# Fitting a nanobody to the PTS system fructose IIA component

How can a binder cover greasy side chains without stranding the charged ones beside them? That is the problem posed by this mostly helical site on the PTS system fructose IIA component from Erysipelotrichales, where hydrophobic residues mingle with acids and lysines.

Target sequence: MIGLVVATHGSLAEAFVDSGRLIVGNIGNVAQLGLFHGDSIEQFEIKIRRAIEQTDEGDGVIVLTDLLGGSPCNVSARAIGSLYKDRKLECFYGINLPIFLEAVTSRSFMDFDQLKEHMEKIFQDTYGVLSSKIRYSACEE

Starting nanobody (VHH): DVQLQASGGGSVQAGGSLRLSCVASQNLLFFLSLGWYRQVPGSQRERVALIYGKNTAYAGSVEGRFTISRDNAKNSIYLQMNNLKPEDSAVYYCRALSDGEYWGQGTQVTVSS

The predicted pose of the binder on its target:
Amino acid sequence: MIGLVVATHGSLAEAFVDSGRLIVGNIGNVAQLGLFHGDSIEQFEIKIRRAIEQTDEGDGVIVLTDLLGGSPCNVSARAIGSLYKDRKLECFYGINLPIFLEAVTSRSFMDFDQLKEHMEKIFQDTYGVLSSKIRYSACEE
Amino acid sequence: DVQLQASGGGSVQAGGSLRLSCVASQNLLFFLSLGWYRQVPGSQRERVALIYGKNTAYAGSVEGRFTISRDNAKNSIYLQMNNLKPEDSAVYYCRALSDGEYWGQGTQVTVSS
């Protein structure tokens, strides 16, 4: 099973996993890491490296982060760079609940390259403006 | 409380075709994804086909032979299965994902040599 490491500012990683369990039930082989005020960036990098190693079952690991250029993303890039030779690794940033759910539910059916390509392909369809999909007047019927 | 009703299974000889149907109790536009899964007794359920927004995806073993589609006016999704093989024999389940994971009751497909 492909490993997932969710690394975010604050409690956002925990919230993704909690919401995922609510929607799809049990979620295995997912690590969640939050960076809080006062945390050591160096220690957070160690936690990300450990999470990659602990979740890597031989099928690769996808890291899921929030802000591009934020510390969770930058530290994930460094951790991946140090581990890349021996592992299949990738990082997605700017994640949302739909892309997290798709990673969780699709990794049983895809290898690493297939899952990475699938997530890239569908990402633009995970967000939008509701009036582009429905007319509000039709929902009152 | 979303309900999915699957139908269209049956017995066919190898090379034959079947069309599975799944009717949802709500508008299909309110789902993140719609799909078909299959299960052989004693094995884990596997994904066969998926609709996610404008995108479709298929298991490698069925690509080129199976087509997933939907009819929003009828709140229905379909699986057209062509050139069926004995290894396609399974119970087929439709699935929808939104604020929960919802499954149809299953429909049996049996392909004889």

Numbering runs sequentially along each chain, without an antibody scheme. The structures are models, and every verdict on binding is a prediction drawn from the modeled interface rather than a measurement. Each variant alters one nanobody residue and is compared with the parent, the best design so far.

## 1. L97F

Q: L97 in CDR3 only grazes target I23 and V24. What does phenylalanine do here?

A: Computed binding stays about level, and the parent is kept. F97 packs against target I23, V24, L101 and T105, and binder N55 gains a hydrogen bond to the backbone of target K121. Why these additions bring no gain is unclear.

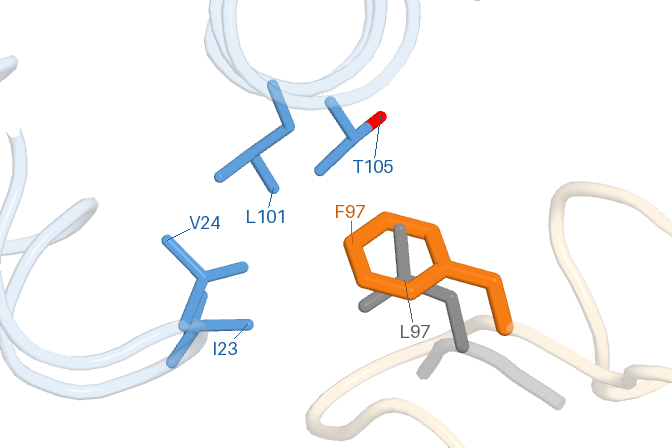
L97F beside target I23, V24, L101 and T105, with the old side chain gray, the new one orange and target residues blue. Only one of the repeated predictions is pictured each time, with dashes for its possible hydrogen bonds; the text counts only contacts that most of the models share.

## 2. S98V

Q: S98 in CDR3 has slight contact with target I23. How does valine compare?

A: It ranks far worse, with no reliable pose to inspect. A branched side chain lacking the hydroxyl may disturb the loop's shape.

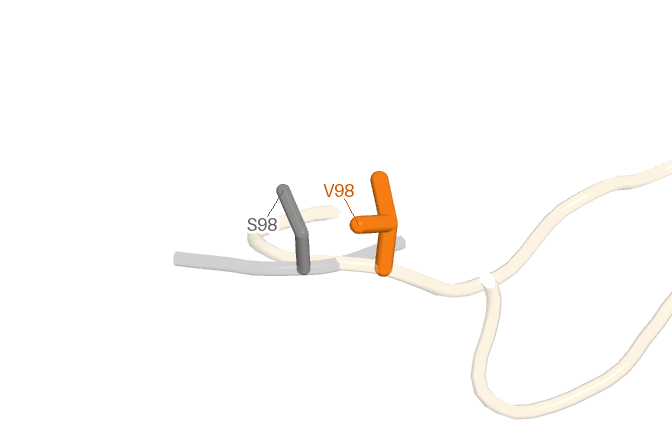
S98V, with no target residue near enough to draw.

## 3. G100W

Q: G100 in CDR3 brushes target I23. What happens with tryptophan?

A: Computed binding goes down. W100 rests against target L22, but binder T56 loses its backbone hydrogen bond to target K121. Replacing a flexible glycine may shift how the whole nanobody sits.

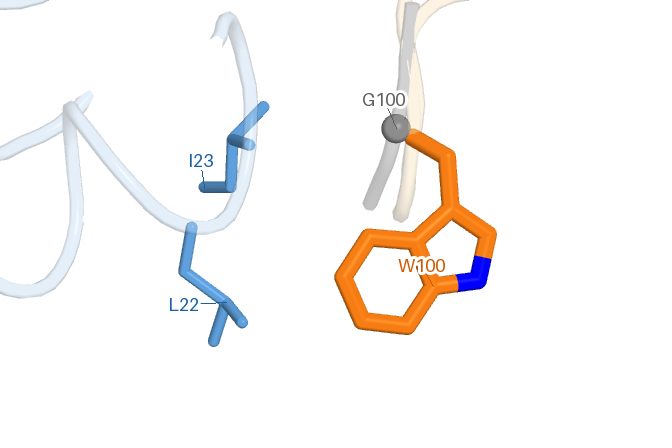
G100W near target L22 and I23.

## 4. K54F

Q: K54 in CDR2 lies just within reach of target D125. What if it becomes phenylalanine?

A: The substitution is predicted to be very harmful, and the pose becomes uncertain. A rigid, nonpolar ring is probably a poor neighbor for an acid.

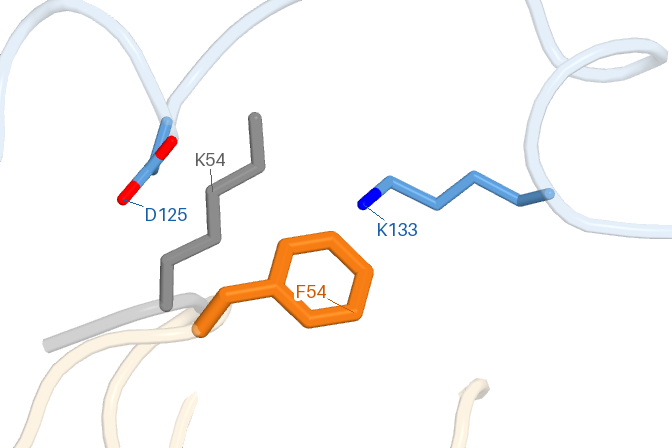
K54F, laid onto the parent's pose, with target D125 and K133.

## 5. D99W

Q: D99 in CDR3 skims target I23. How does tryptophan fare?

A: This variant ranks worse and cannot be placed with confidence. Although tryptophan could suit an isoleucine neighbor, the loop may need a small or acidic residue here.

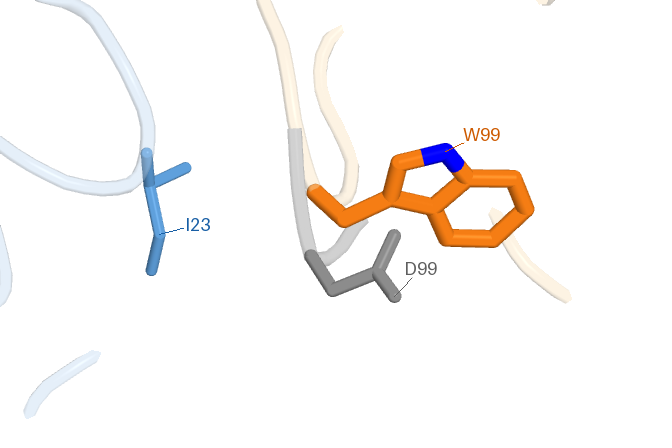
D99W beside target I23.

## 6. G53F

Q: G53 in CDR2 makes marginal contact with target D125. What follows from adding a phenylalanine ring?

A: Computed binding goes down sharply, and no dependable pose emerges. There may be little room here, or the turn may need glycine's backbone freedom.

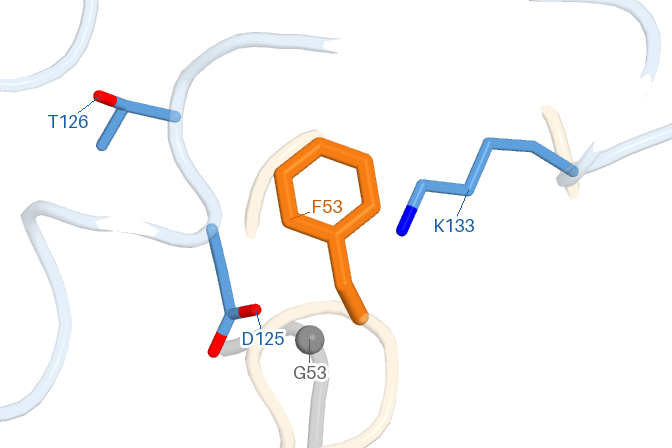
G53F near target D125, T126 and K133.

## 7. N55D

Q: N55 in CDR2 packs against target K121 and I122 and hydrogen-bonds to D125. How does the similarly shaped aspartate compare?

A: It is predicted to be harmful. D55 still lies against K121 but gives up the I122 contact and the hydrogen bond. Its negative charge now sits close to D125, so repulsion probably replaces a useful donor.

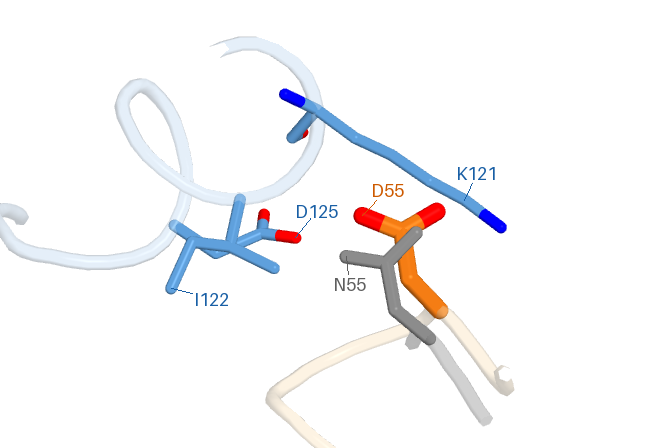
N55D with target K121, I122 and D125.

## 8. F30M

Q: F30 in CDR1 rests on target I134. What difference does methionine make?

A: The substitution is predicted to be harmless, but the parent stays. M30 hardly reaches I134, which suggests that this contact contributes little.

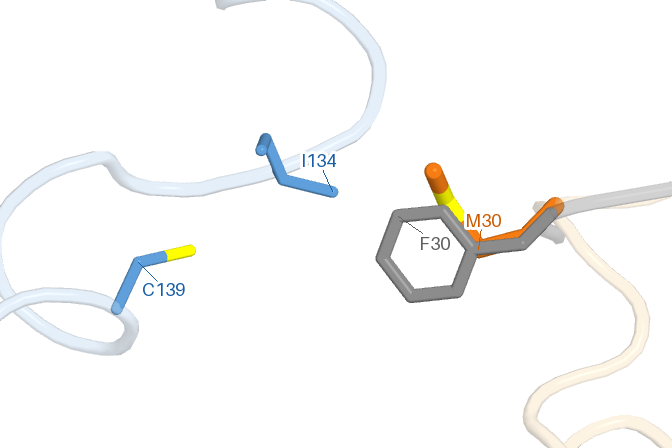
F30M near target I134 and C139.

## 9. G53Y

Q: Back at G53, which grazes target D125, what does tyrosine do?

A: It ranks far worse, without a trustworthy pose. Both rings fare alike despite tyrosine's hydroxyl, pointing to bulk or the loss of glycine as the likely cause.

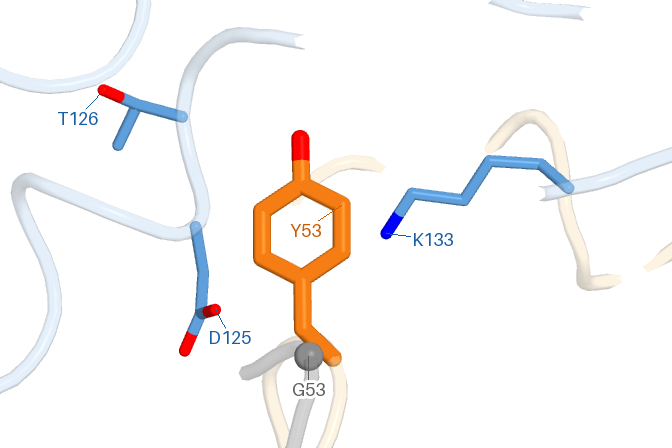
G53Y near target D125, T126 and K133.

## 10. K54R

Q: K54 has only slight contact with target D125. How does arginine, also positive, compare?

A: The two rank about equally, so lysine remains. R54 forms a salt bridge and a backbone hydrogen bond with D125. Meanwhile, target K121 loses its packing with binder N55 and its hydrogen bond with binder T56, which may cancel the gain.

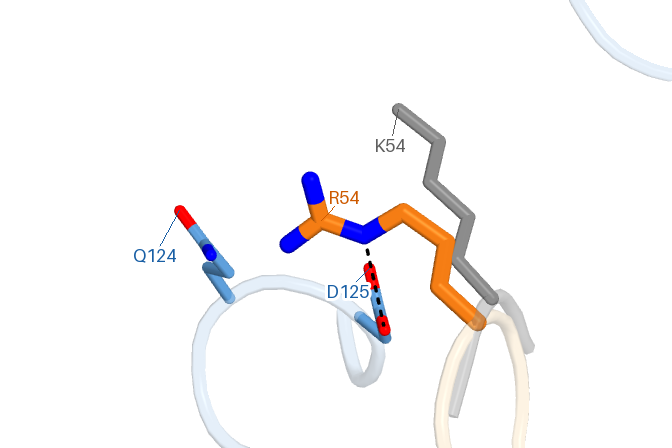
R54 replacing K54 beside target Q124 and D125.

## 11. E101L

Q: The backbone of E101 in CDR3 hydrogen-bonds to that of target I23. What happens with leucine?

A: Computed binding goes up, and this variant becomes the parent. The hydrogen bond disappears and binder L101 only brushes I23, so the contacts do not explain the gain. Removing a charge beside the hydrophobic target residues I23 and V24 may help.

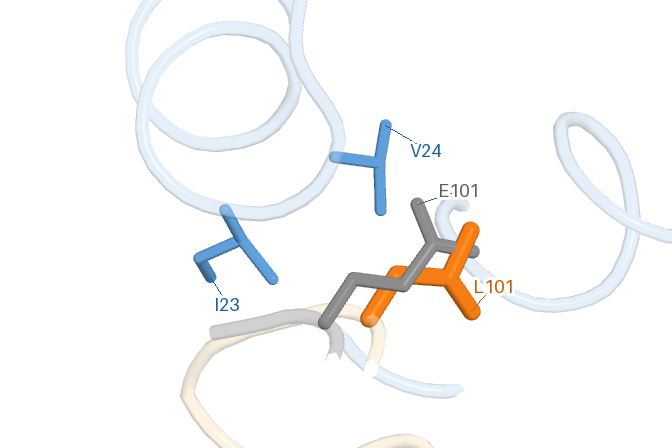
E101L beside target I23 and V24.

## 12. K54R

Q: In the new parent, K54 makes a backbone hydrogen bond with target D125. What does arginine do in this setting?

A: Computed binding is essentially unchanged, and lysine again stays. R54 keeps that bond and adds a salt bridge to D125. An exposed ion pair may do little more than repay the cost of shedding water.

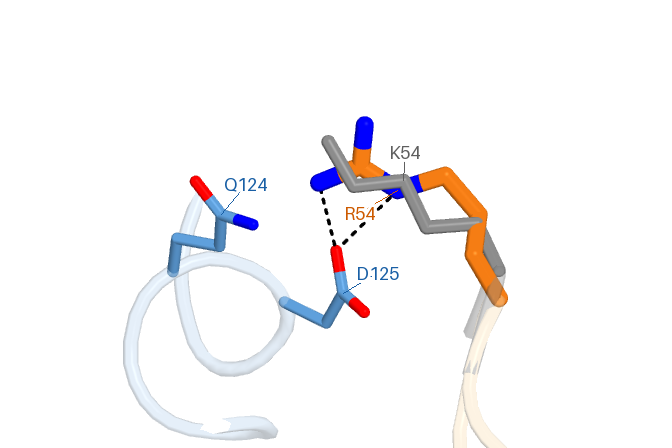
K54R in the E101L background, with target Q124 and D125.

## 13. S33H

Q: S33 in CDR1 just reaches target E102. How does histidine fare?

A: It ranks far better and is carried forward. H33 packs against E102 and hydrogen-bonds to it, probably because its longer, polar side chain spans a gap that serine cannot.

The surroundings rearrange too. Binder L50 now packs on target H118, while binder R95 packs on target T105 and hydrogen-bonds to its backbone. Binder R47 gives up its salt bridge to target E102, hydrogen bond to S106 and packing on F109. The gain may reflect this whole resettling.

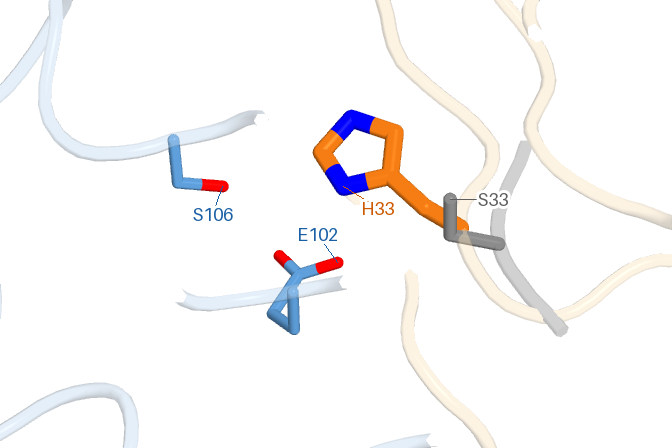
S33H with target E102 and S106.

## 14. K54Y

Q: K54 now meets target D125 through both a backbone hydrogen bond and a salt bridge. What if it becomes tyrosine?

A: Computed binding goes down steeply, and the model finds no convincing pose. With arginine tolerated and both aromatics disfavored, this position seems to suit a flexible, positive side chain.

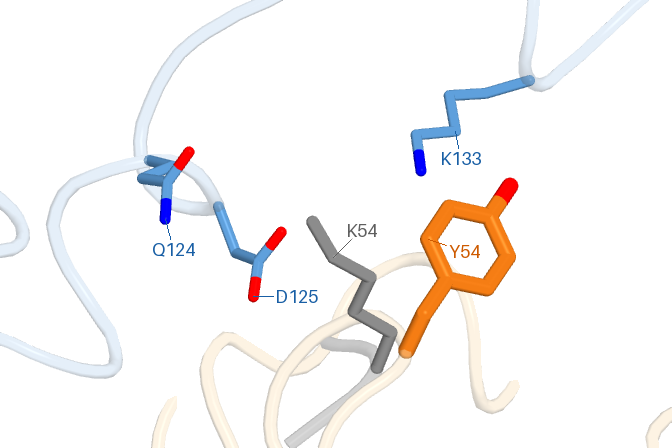
K54Y near target Q124, D125 and K133.

## 15. D99R

Q: D99 still lightly touches target I23. What does reversing its charge with arginine do?

A: The substitution is predicted to be very harmful, leaving the pose unresolved. Like tryptophan, arginine adds bulk and removes the acid, and either change could unsettle CDR3.

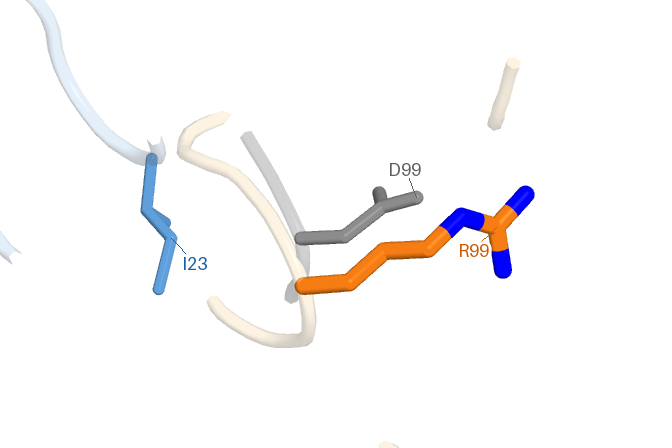
D99R beside target I23.

## 16. A57N

Q: A57 in CDR2 has no consistent contact with the target. What does asparagine do there?

A: The variant ranks better and takes over as parent. N57 just brushes target M110 and H118, while binder K54 loses its salt bridge to target D125, which therefore seems dispensable. Such light contacts leave the improvement largely unexplained.

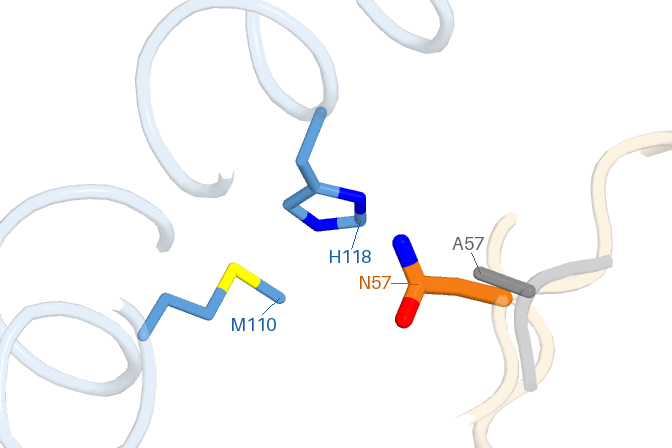
A57N near target M110 and H118.

## 17. L32R

Q: L32 in CDR1 packs against target P98. How does arginine compare?

A: Computed binding goes down, so leucine stays. R32 hydrogen-bonds to the backbone of target D125 but leaves P98 and brings positive charge near target K133. Binder F30 regains packing on target I134, while binder K54 loses its backbone bond to D125. Lost nonpolar packing and repulsion probably outweigh the new contacts.

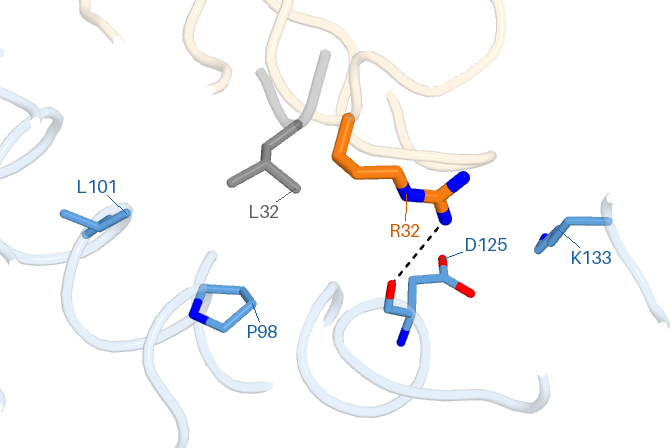
L32R among target P98, L101, D125 and K133.

## The resulting design

The best design combines S33H, A57N and E101L. It ranks far better than the start, and its interface is predicted with confidence.

Final sequence: DVQLQASGGGSVQAGGSLRLSCVASQNLLFFLHLGWYRQVPGSQRERVALIYGKNTNYAGSVEGRFTISRDNAKNSIYLQMNNLKPEDSAVYYCRALSDGLYWGQGTQVTVSS

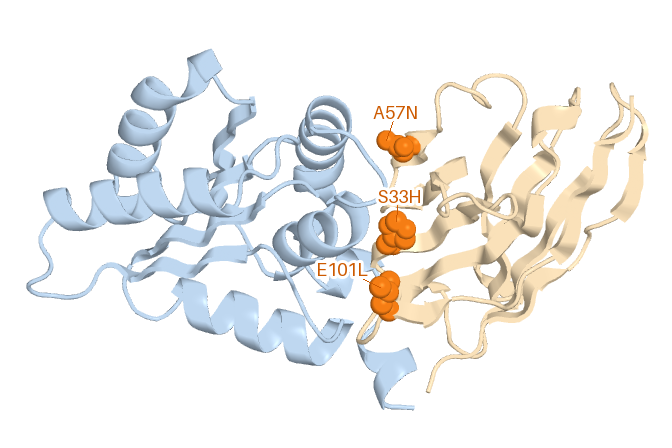
The final complex, with the target pale blue, the nanobody pale orange and the substituted side chains as orange spheres.

## What this target wants

The predictions favor polar partners for the target's acids: histidine at binder position 33 for E102, and a neutral donor, N55, for D125. Between them, binder Y52 covers target E102, I122, D125 and T126. Flexible lysine or arginine suits position 54, and asparagine is preferred to alanine at 57.

Nonpolar packing supplies much of the rest. Binder leucines 32, 50, 97 and 101 meet target P98, H118, L101 and V24, respectively. Binder Y37, R95 and W103 gather around target F109, while binder R47 and R95 hydrogen-bond to the target backbone. Several of these positions, including Y52, are never varied, so their importance is inferred from the model alone.

The predictions argue against aromatics at binder positions 53 and 54, larger replacements for S98, D99 and G100, and like charges near target D125 or K133. Extra contacts alone do not guarantee better computed binding.